# Nanobody mutants against Nematocida mRNA-capping enzyme subunit beta

Target: MELEKTSEKNPHLIQILRKGLPDKLSSNMEIEIRFGTLMDKATQKRLSIKMLHPCIMERSDTLWFEASVTENDFTQMKKYFSTMFKDSEEKLIIDTLLKGIRRSEVREINGESVRVDPVIIKKKKLFFLDIFCPFSKYDMRISVCEEIVQKDTFGMQQVQGNIREKKRTTYTHPLFVVDVTEVNSGKESADIKYFTPSYEIEIEANNKTYEKDVFINIVNNSIDAIRQALKHR

Starting nanobody, numbered sequentially: DVQLQASGGGSVQAGGSLRLSCVASQNLNNRWTLGWYRQVPGSQRERVALIKRGSAVYAGSVEGRFTISRDNAKNSIYLQMNNLKPEDSAVYYCRAQSFRSYWGQGTQVTVSS

Modelled complex:
């Protein structure tokens, strides 16, 4: 991990994060940084304001967060992370979303998986913080959720809902993981499937070693990681 | 590659208790799905318990009697089995799933009435 040598980088952001982030995570909580863009509903474009520093945005119904990067940037960011880690894991994940429940199946990249029961997951969103990054191509959302495993009971035999096919590469550090995911989202409706590609970059803290100031340092370094990964393009 | 070594099986009387252990050759990640399965000859392997992060789920036939747990410092998965019944007799397999599934070699549990 490349850490900044000075802790004064983005001091106002750090101050606000220290107030807004949880002091502790329970064992079923996750906290992650999602790269993307803060979009203005009126213009349908990335928020265009003159700011000197990264800043936390107040919640507003005039903004939404698009949690994706371009394909070209995805390739460059993946290359950047691959140089920082010795090893990676790749997997194919099939998620089916129905009635607030996610049915998740993991398959090996080689197209073969052991027949295994799918995992049924209910995610409860707790809160998020949006960071506008004025001198970067991308903004960030910090999300905190609970993840609860459930029994596979009630009528999941014919699941019809939103399908997300994920090809995910994971880079693991003792304090966090980086997920680099190509997602094909679709819907089964009247024998028609639609798949829309998107490219997602996420950093998830290890909830067992979570310390607020360590996570703030990861957030602060993530602002620079975008710039470094895309610097010579 | 992950190697899983299961142990702790044996013979007990009905109403007794056993604690199964499964030691992994490397660190177990909270994002991995860990579980215990069991199989009797001629039947399909059935999931007994599953844990991911701090959340666990159990088969109905063992709920309230069995407890899955993990100790990341020891790279271990446990199954505490209380109030055992003859129908709990089976070979028990631990499983760890990350990008692929890894299985332990199994440990026999025999409950006599």
């Amino acid at each position: 991990m490349e850490l900044e040598k000075t802790s004064e980088k983005n001091p106002h952001l750090i101050q606000i994060l220290r107030k807004g982030l949880p002091d502790k995570l329970s064992s079923n909580m996750e906290i992650e940084i999602r790269f993307g863009t803060l979009m203005d509903k009126a213009t349908q474009k990335r928020l265009s304001i003159k700011m000197l520093h990264p800043c936390i945005m107040e919640r507003s119904d005039t903004l939404w967060f698009e949690a994706s990067v371009t394909e070209n940037d995805f390739t460059q960011m993946k290359k950047y992370f691959s140089t920082m880690f010795k090893d990676s894991e790749e997997k194919l994940i099939i998620d089916t979303l129905l009635k607030g429940i996610r049915r998740s199946e993991v398959r090996e990249i080689n197209g073969e998986s052991v027949r295994v029961d799918p995992v049924i997951i209910k995610k409860k969103k707790l809160f998020f913080l949006d960071i506008f990054c004025p001198f970067s191509k991308y903004d960030m959302r910090i999300s905190v959720c609970e993840e609860i495993v459930q029994k596979d009971t009630f009528g999941m035999q014919q699941v019809q809902g939103n399908i997300r096919e994920k090809k995910r590469t994971t880079y693991t550090h003792p304090l966090f993981v980086v997920d680099v995911t190509e997602v094909n989202s679709g819907k089964e409706s009247a024998d028609i499937k639609y798949f829309t590609p998107s490219y997602e970059i996420e950093i998830e803290a290890n909830n067992k070693t979570y310390e607020k100031d360590v996570f703030i340092n990861i957030v602060n370094n993530s602002i620079d990681a975008i710039r470094q990964a895309l610097k010579h393009r | 590659d992950v190697q899983l070594q299961a142990s702790g099986g044996g013979s007990v009387q009905a109403g007794g208790s056993l604690r199964l252990s499964c030691v992994a050759s490397q660190n177990l990640n909270n994002r991995w799905t860990l579980g215990w399965y069991r199989q009797v000859p001629g039947s399909q392997r059935e999931r007994v318990a599953l844990i991911k992060r701090g959340s666990a789920v159990y088969a109905g036939s063992v709920e309230g009697r069995f407890t899955i747990s993990r100790d990341n410092a020891k790279n271990s998965i446990y199954l505490q089995m209380n109030n055992l019944k003859p129908e709990d007799s089976a070979v028990y397999y631990c499983r760890a799933q990350s990008f692929r599934s890894y299985w332990g070699q199994g440990t026999q549990v025999t409950v006599s009435s």

All structures and binding effects here are predicted from modelled interfaces, not measured.

## Glycine 54 to arginine, serine 55 to glycine, valine 57 to isoleucine

In the binder's CDR2, Gly54 and Ser55 hydrogen-bond to the backbone of target Ser27 and Val149 respectively, while Val57 rests on target Val149 and Lys151. With these mutations, the predicted hold loosens sharply. No reliable pose emerges, perhaps because arginine crowds a close backbone approach and glycine removes a hydrogen-bonding hydroxyl.

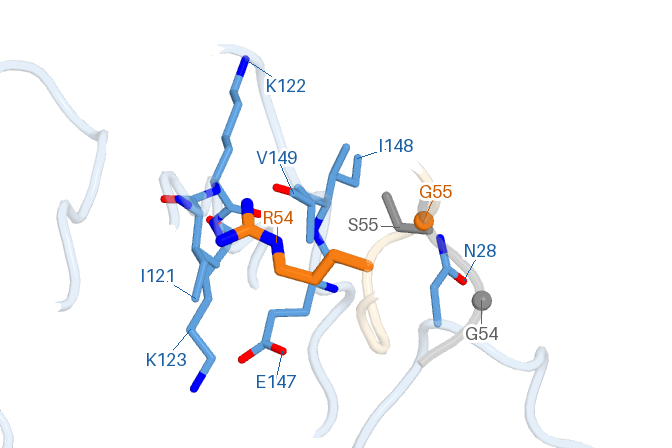
Glycine 54 to arginine and serine 55 to glycine, overlaid on the earlier pose near target Asn28 and Val149, with old side chains gray, new ones orange and target residues blue. Dashes in these pictures mark polar contacts in a single prediction; the text counts only contacts that most of the models share.

## Asparagine 29 to proline, arginine 31 to proline, glutamine 97 to leucine

CDR1's Arg31 forms salt bridges with target Asp179 and Glu204; the binder's Asn29 and Gln97 contribute little contact. These mutations greatly reduce predicted binding, and the pose becomes uncertain. Proline cannot replace those charge pairs and may distort the loop.

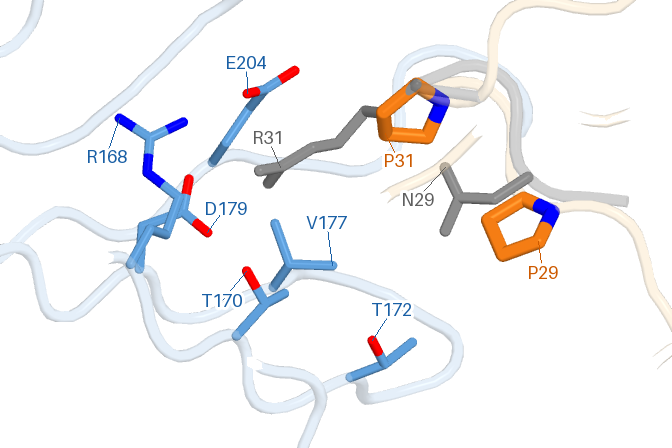
Prolines replacing binder Asn29 and Arg31, overlaid on the earlier pose near target Asp179 and Glu204.

## Arginine 95 to glutamate, arginine 100 to lysine

In CDR3, Arg95 lies against target Val116 and Arg100 pairs with target Glu108. This mutant is predicted to associate more readily and becomes the current lead. Lys100 keeps the salt bridge, while Glu95 makes no lasting contact. Binder Thr33 now reaches target Val119, and Gln97 bonds to the backbone of target Asp117, so the benefit may be indirect.

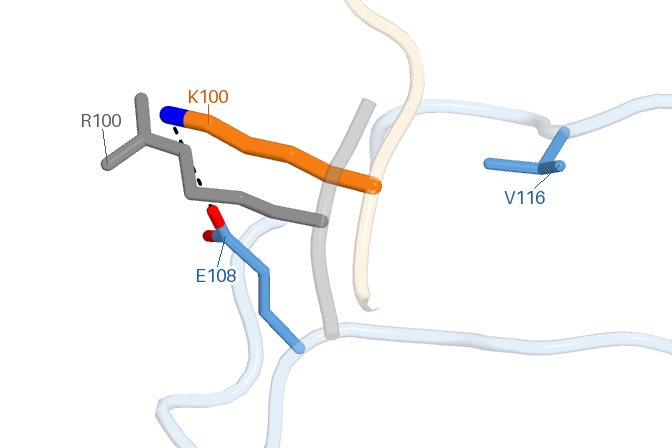
Arginine 100 to lysine, with target Glu108 and Val116.

## Arginine 53 to tyrosine, tyrosine 58 to phenylalanine, lysine 100 to arginine

CDR2's Arg53 pairs with target Glu30, Glu147 and Glu204, Tyr58 grazes target Lys151, and Lys100 pairs with target Glu108. The mutant is expected to bind far less avidly. Tyr53 hydrogen-bonds to target Glu204, but a neutral ring probably serves this acidic cluster poorly. Binder Arg100 also switches to target Glu89.

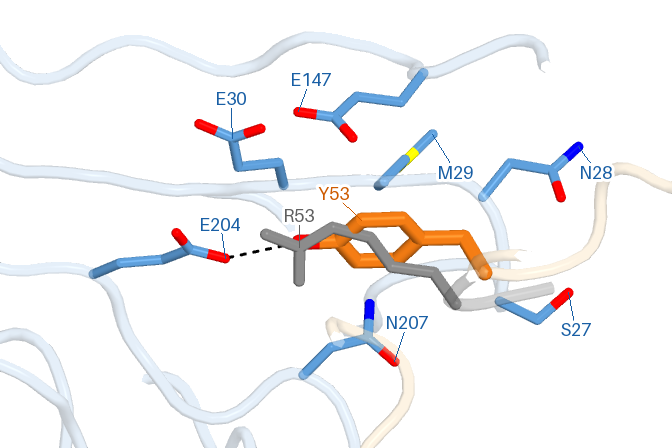
Arginine 53 to tyrosine, with target Glu30, Glu147 and Glu204.

## Lysine 52 to tyrosine, serine 98 to tyrosine

CDR2's Lys52 forms a salt bridge with target Glu147, while CDR3's Ser98 skims target Glu89 and Val106. Predicted binding strength shrinks. Tyr52 packs against target Ile121 and hydrogen-bonds to Glu147, which may not repay the lost charge pair. Tyr98 makes only glancing contact.

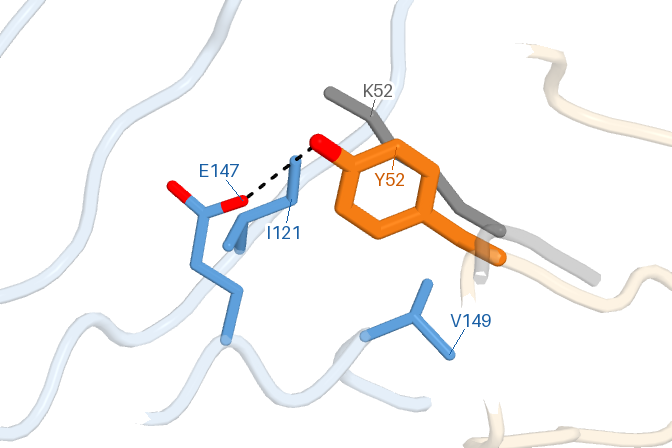
Lysine 52 to tyrosine, with target Ile121, Glu147 and Val149.

## Glycine 54 to leucine, lysine 100 to arginine, serine 101 to lysine

Binder Gly54 bonds to target Ser27, Lys100 pairs with target Glu108, and Ser101 brushes target Val116. This one is dropped, with much worse predicted binding. Again a bulky residue at 54 accompanies an unresolved pose, though the CDR3 mutations could share the blame.

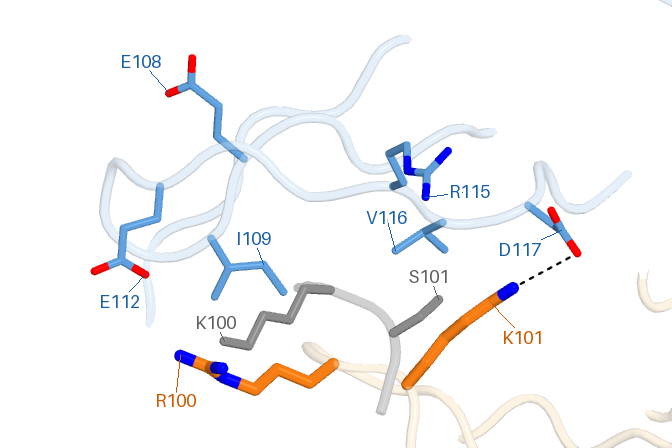
Lysine 100 to arginine and serine 101 to lysine, near target Glu108 and Val116.

## Glycine 54 to alanine, serine 98 to tyrosine

Binder Gly54 holds the backbone of target Ser27, and Ser98 sits at the edge of target Glu89 and Val106. With these mutations, the modelled hold loosens. Ala54 fits against target Ser27 and bonds through its backbone to Asn28, but Tyr98 again finds no firm partner. Lost packing at target Asp117 and Glu108 may explain the decline.

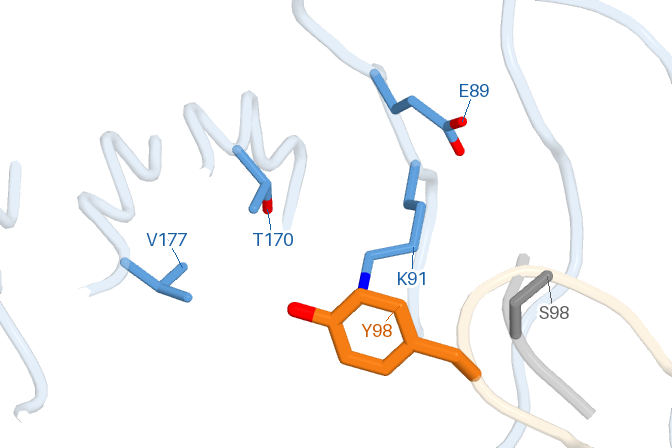
Serine 98 to tyrosine, with target Glu89, Lys91, Thr170 and Val177.

## Arginine 31 to isoleucine, tyrosine 58 to phenylalanine, lysine 100 to arginine

Binder Arg31 lies on target Val177 and pairs with Asp179, Tyr58 hardly reaches target Lys151, and Lys100 pairs with target Glu108. The combination severely reduces predicted binding and leaves no dependable pose. Isoleucine, like proline, lacks the charge that target Asp179 probably favors.

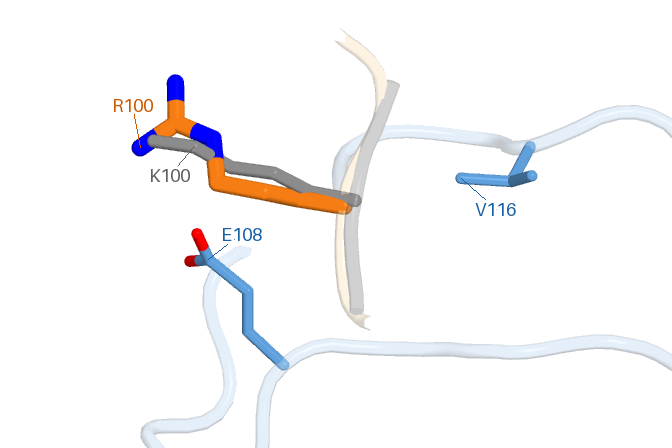
Lysine 100 to arginine, overlaid on the earlier pose beside target Glu108 and Val116.

## Threonine 33 to tyrosine, serine 98 to arginine

CDR1's Thr33 sits on target Val119, and Ser98 has only light contacts. The mutant is predicted to associate far less readily than the current lead. Tyr33 extends to target Ile121, Arg98 finds no salt bridge, and Lys100 stops packing against target Glu108. These shifts do not clearly explain so large a loss.

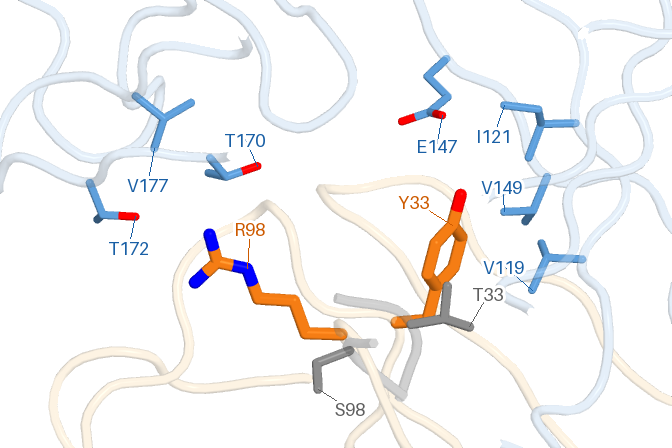
Threonine 33 to tyrosine and serine 98 to arginine, with target Val119, Ile121 and Val177.

## Threonine 33 to isoleucine, glycine 54 to alanine, phenylalanine 99 to asparagine

Binder Thr33 contacts target Val119, Gly54 bonds to target Ser27, and CDR3's Phe99 leans on target Lys91. The mutant is expected to bind more avidly and becomes the current lead. Ile33 offers target Val119 a fully hydrophobic partner, Ala54 bonds to target Asn28, and Asn99 touches little. Better-matched packing is plausible, but no single mutation can be credited.

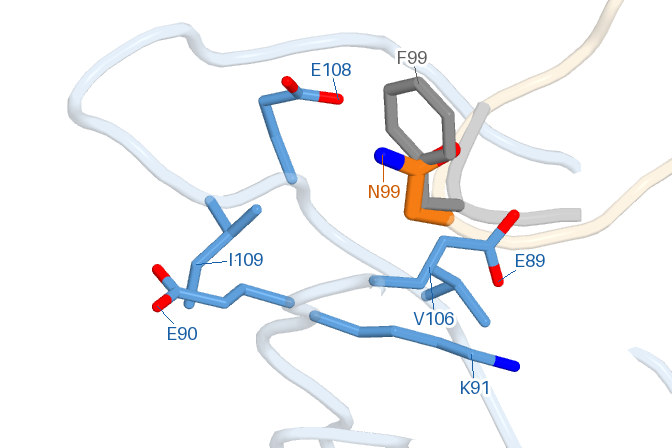
Phenylalanine 99 to asparagine, near target Glu89, Lys91 and Ile109.

## Alanine 54 to glycine, asparagine 99 to phenylalanine, lysine 100 to arginine

Binder Ala54 bonds to target Asn28, while Asn99 and Lys100 now only skim the surface. Computed binding strength shrinks steeply. Gly54 returns to target Ser27, Phe99 packs against target Glu89, Lys91 and Ile109, and Arg100 pairs with target Glu112. The added contacts leave the loss unexplained, but Ile33 alone seems insufficient to sustain the gain.

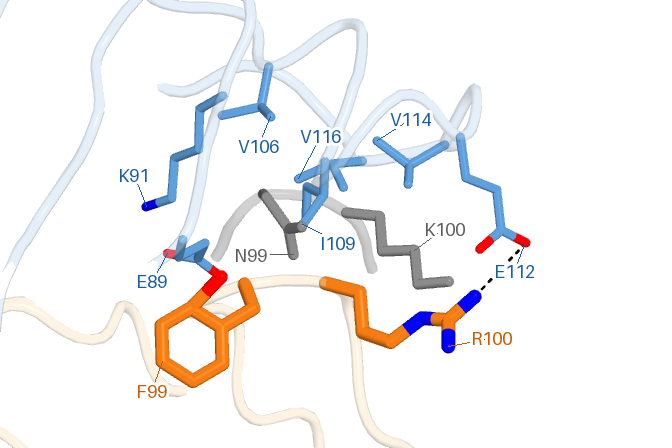
Asparagine 99 to phenylalanine and lysine 100 to arginine, with target Lys91, Ile109 and Glu112.

## Valine 57 to alanine, serine 98 to tyrosine

Binder Val57 contacts target Val149, Gln150, Lys151 and Phe154, while Ser98 grazes target Lys91. This is a keeper, predicted to bind better, and becomes the current lead. Ala57 retains the hydrophobic partners, target Val149 and Phe154. Tyr98 now packs against and hydrogen-bonds to target Glu89 and Lys91. Since it failed to engage in earlier mutants, it probably depends on its surroundings, perhaps the smaller residues at 57 or 99.

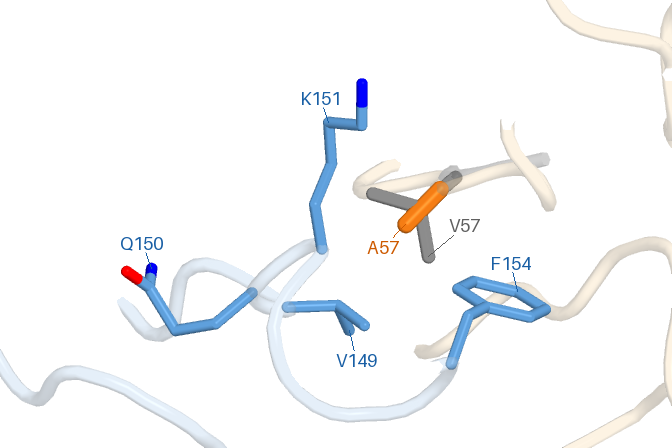
Valine 57 to alanine, with target Val149, Gln150, Lys151 and Phe154.

## Serine 55 to glycine, asparagine 99 to glutamine

Binder Ser55 hydrogen-bonds to target Asn28 and Val149, while Asn99 lies loosely near target Lys91 and Glu108. With these mutations, the predicted hold loosens drastically. Gly55 loses those bonds, and Gln99 presses against target Glu89 and Ile109 as Tyr98 loses its backbone bond to target Lys91. Both loops seem less well anchored.

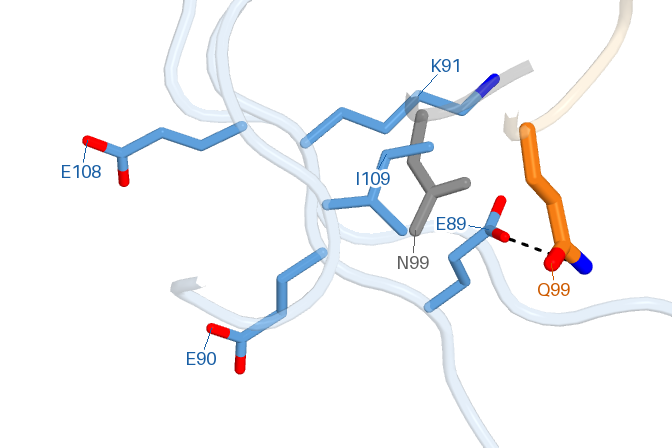
Asparagine 99 to glutamine, with target Glu89, Lys91 and Ile109.

## Tyrosine 98 to leucine, asparagine 99 to phenylalanine, lysine 100 to arginine

Binder Tyr98 grips target Glu89 and Lys91, Asn99 is peripheral, and Lys100 rests on target Glu108. These mutations greatly reduce modelled binding. Leu98 loses steady contact, Phe99 settles on target Lys91, Ile93 and Val106, and Arg100 moves to target Ile109. The new packing apparently cannot replace tyrosine's ring and hydrogen bonds.

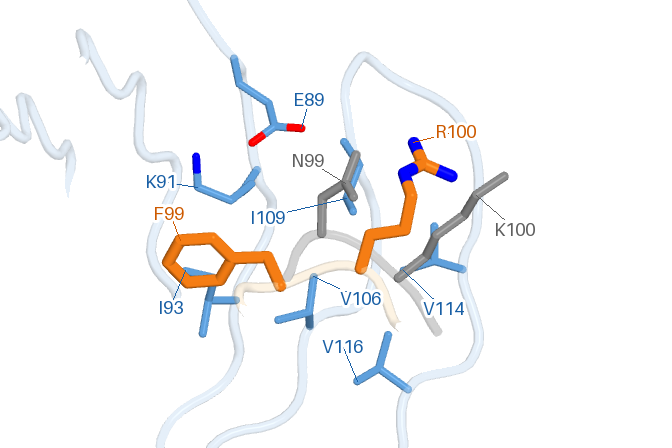
Asparagine 99 to phenylalanine and lysine 100 to arginine, with target Lys91, Ile93, Val106 and Ile109.

## Alanine 54 to glycine, asparagine 99 to phenylalanine

Binder Ala54 engages target Ser27 and Asn28, while Asn99 stays in light contact. The mutant is predicted to associate much less readily. Phe99 takes up target Glu89, which Tyr98 loses, suggesting that the neighboring rings compete. Gly54 bonds to target Ser27, and Ser55 loses its bond to target Asn28.

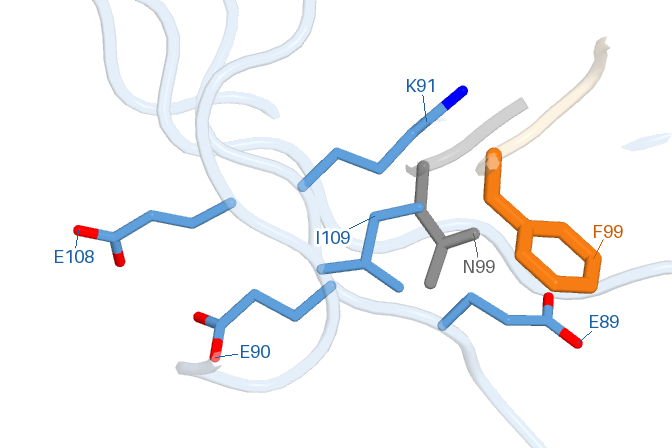
Asparagine 99 to phenylalanine, with target Glu89, Lys91 and Ile109.

## Tyrosine 98 to leucine, lysine 100 to arginine

Binder Tyr98 holds target Glu89 and Lys91, and Lys100 lies against target Glu108. The mutant is expected to bind far less avidly, even with Asn99 retained. Leu98 again disengages and Arg100 again shifts to target Ile109. A new bond from Asn99 to target Glu89 seems too little compensation.

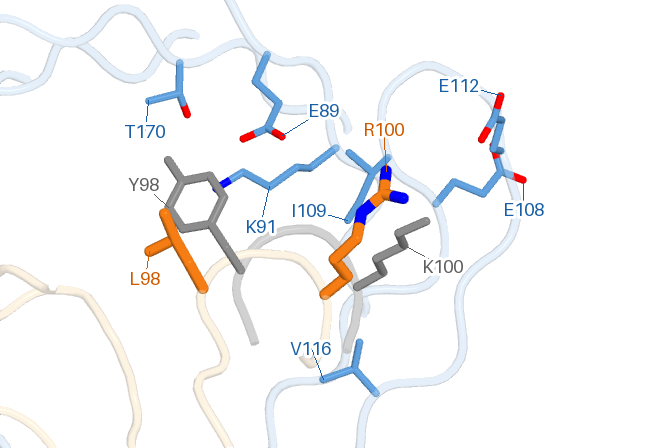
Tyrosine 98 to leucine and lysine 100 to arginine, with target Glu89, Lys91, Glu108 and Ile109.

## Asparagine 30 to tyrosine, alanine 57 to phenylalanine

CDR1's Asn30 touches target Lys208, and Ala57 nestles against target Val149 and Phe154. Predicted binding strength shrinks sharply. Tyr30 moves to target Asn206 and Phe57 to target Gln150 and Lys151. Binder Arg47 and Leu50 also lose contacts with the hydrophobic patch, suggesting that the ring at 57 is too large.

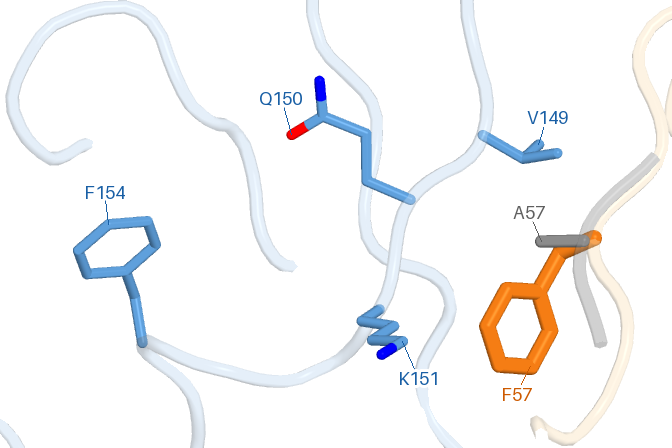
Alanine 57 to phenylalanine, with target Val149, Gln150, Lys151 and Phe154.

## What this target wants from a binder

The best design carries Ile33, Ala54, Ala57, Glu95, Tyr98, Asn99 and Lys100. It has a confidently modelled interface and is predicted to bind far better than the starting nanobody.

Final sequence: DVQLQASGGGSVQAGGSLRLSCVASQNLNNRWILGWYRQVPGSQRERVALIKRASAAYAGSVEGRFTISRDNAKNSIYLQMNNLKPEDSAVYYCEAQYNKSYWGQGTQVTVSS

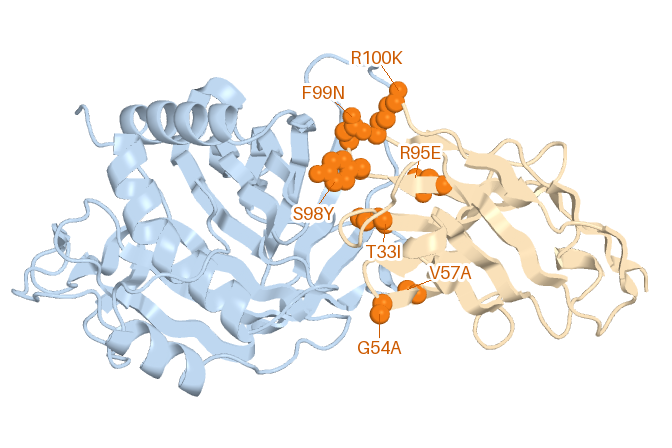
The final complex, with the target pale blue, the binder pale orange and side chains that differ from the start as orange spheres.

Since mutations came in groups, individual preferences remain inferences. The predictions favor positive binder side chains facing the target's acidic residues: Arg31 at Asp179 and Glu204, Lys52 at Glu147, and Arg53 at Glu30 and Glu204.

They also favor aliphatic binder residues (Ile33, Leu50, Ala57) over the target's Val119, Val149 and Phe154. Small Ala54 and hydroxyl-bearing Ser55 tie CDR2 to target Asn28 and Val149. From the framework, Tyr37 and Arg47 bond to target Asp117, and Glu63 pairs with target Lys151. In CDR3, the favored arrangement is Tyr98 on target Glu89 and Lys91, compact Asn99 beside it, and Lys100 on target Glu108.

The predictions argue against neutralizing binder positions 31, 52 or 53, adding bulk at 54, putting rings at 33 or 57, or using glycine at 55. They likewise disfavor leucine at 98, larger residues at 99 and a return to arginine at 100.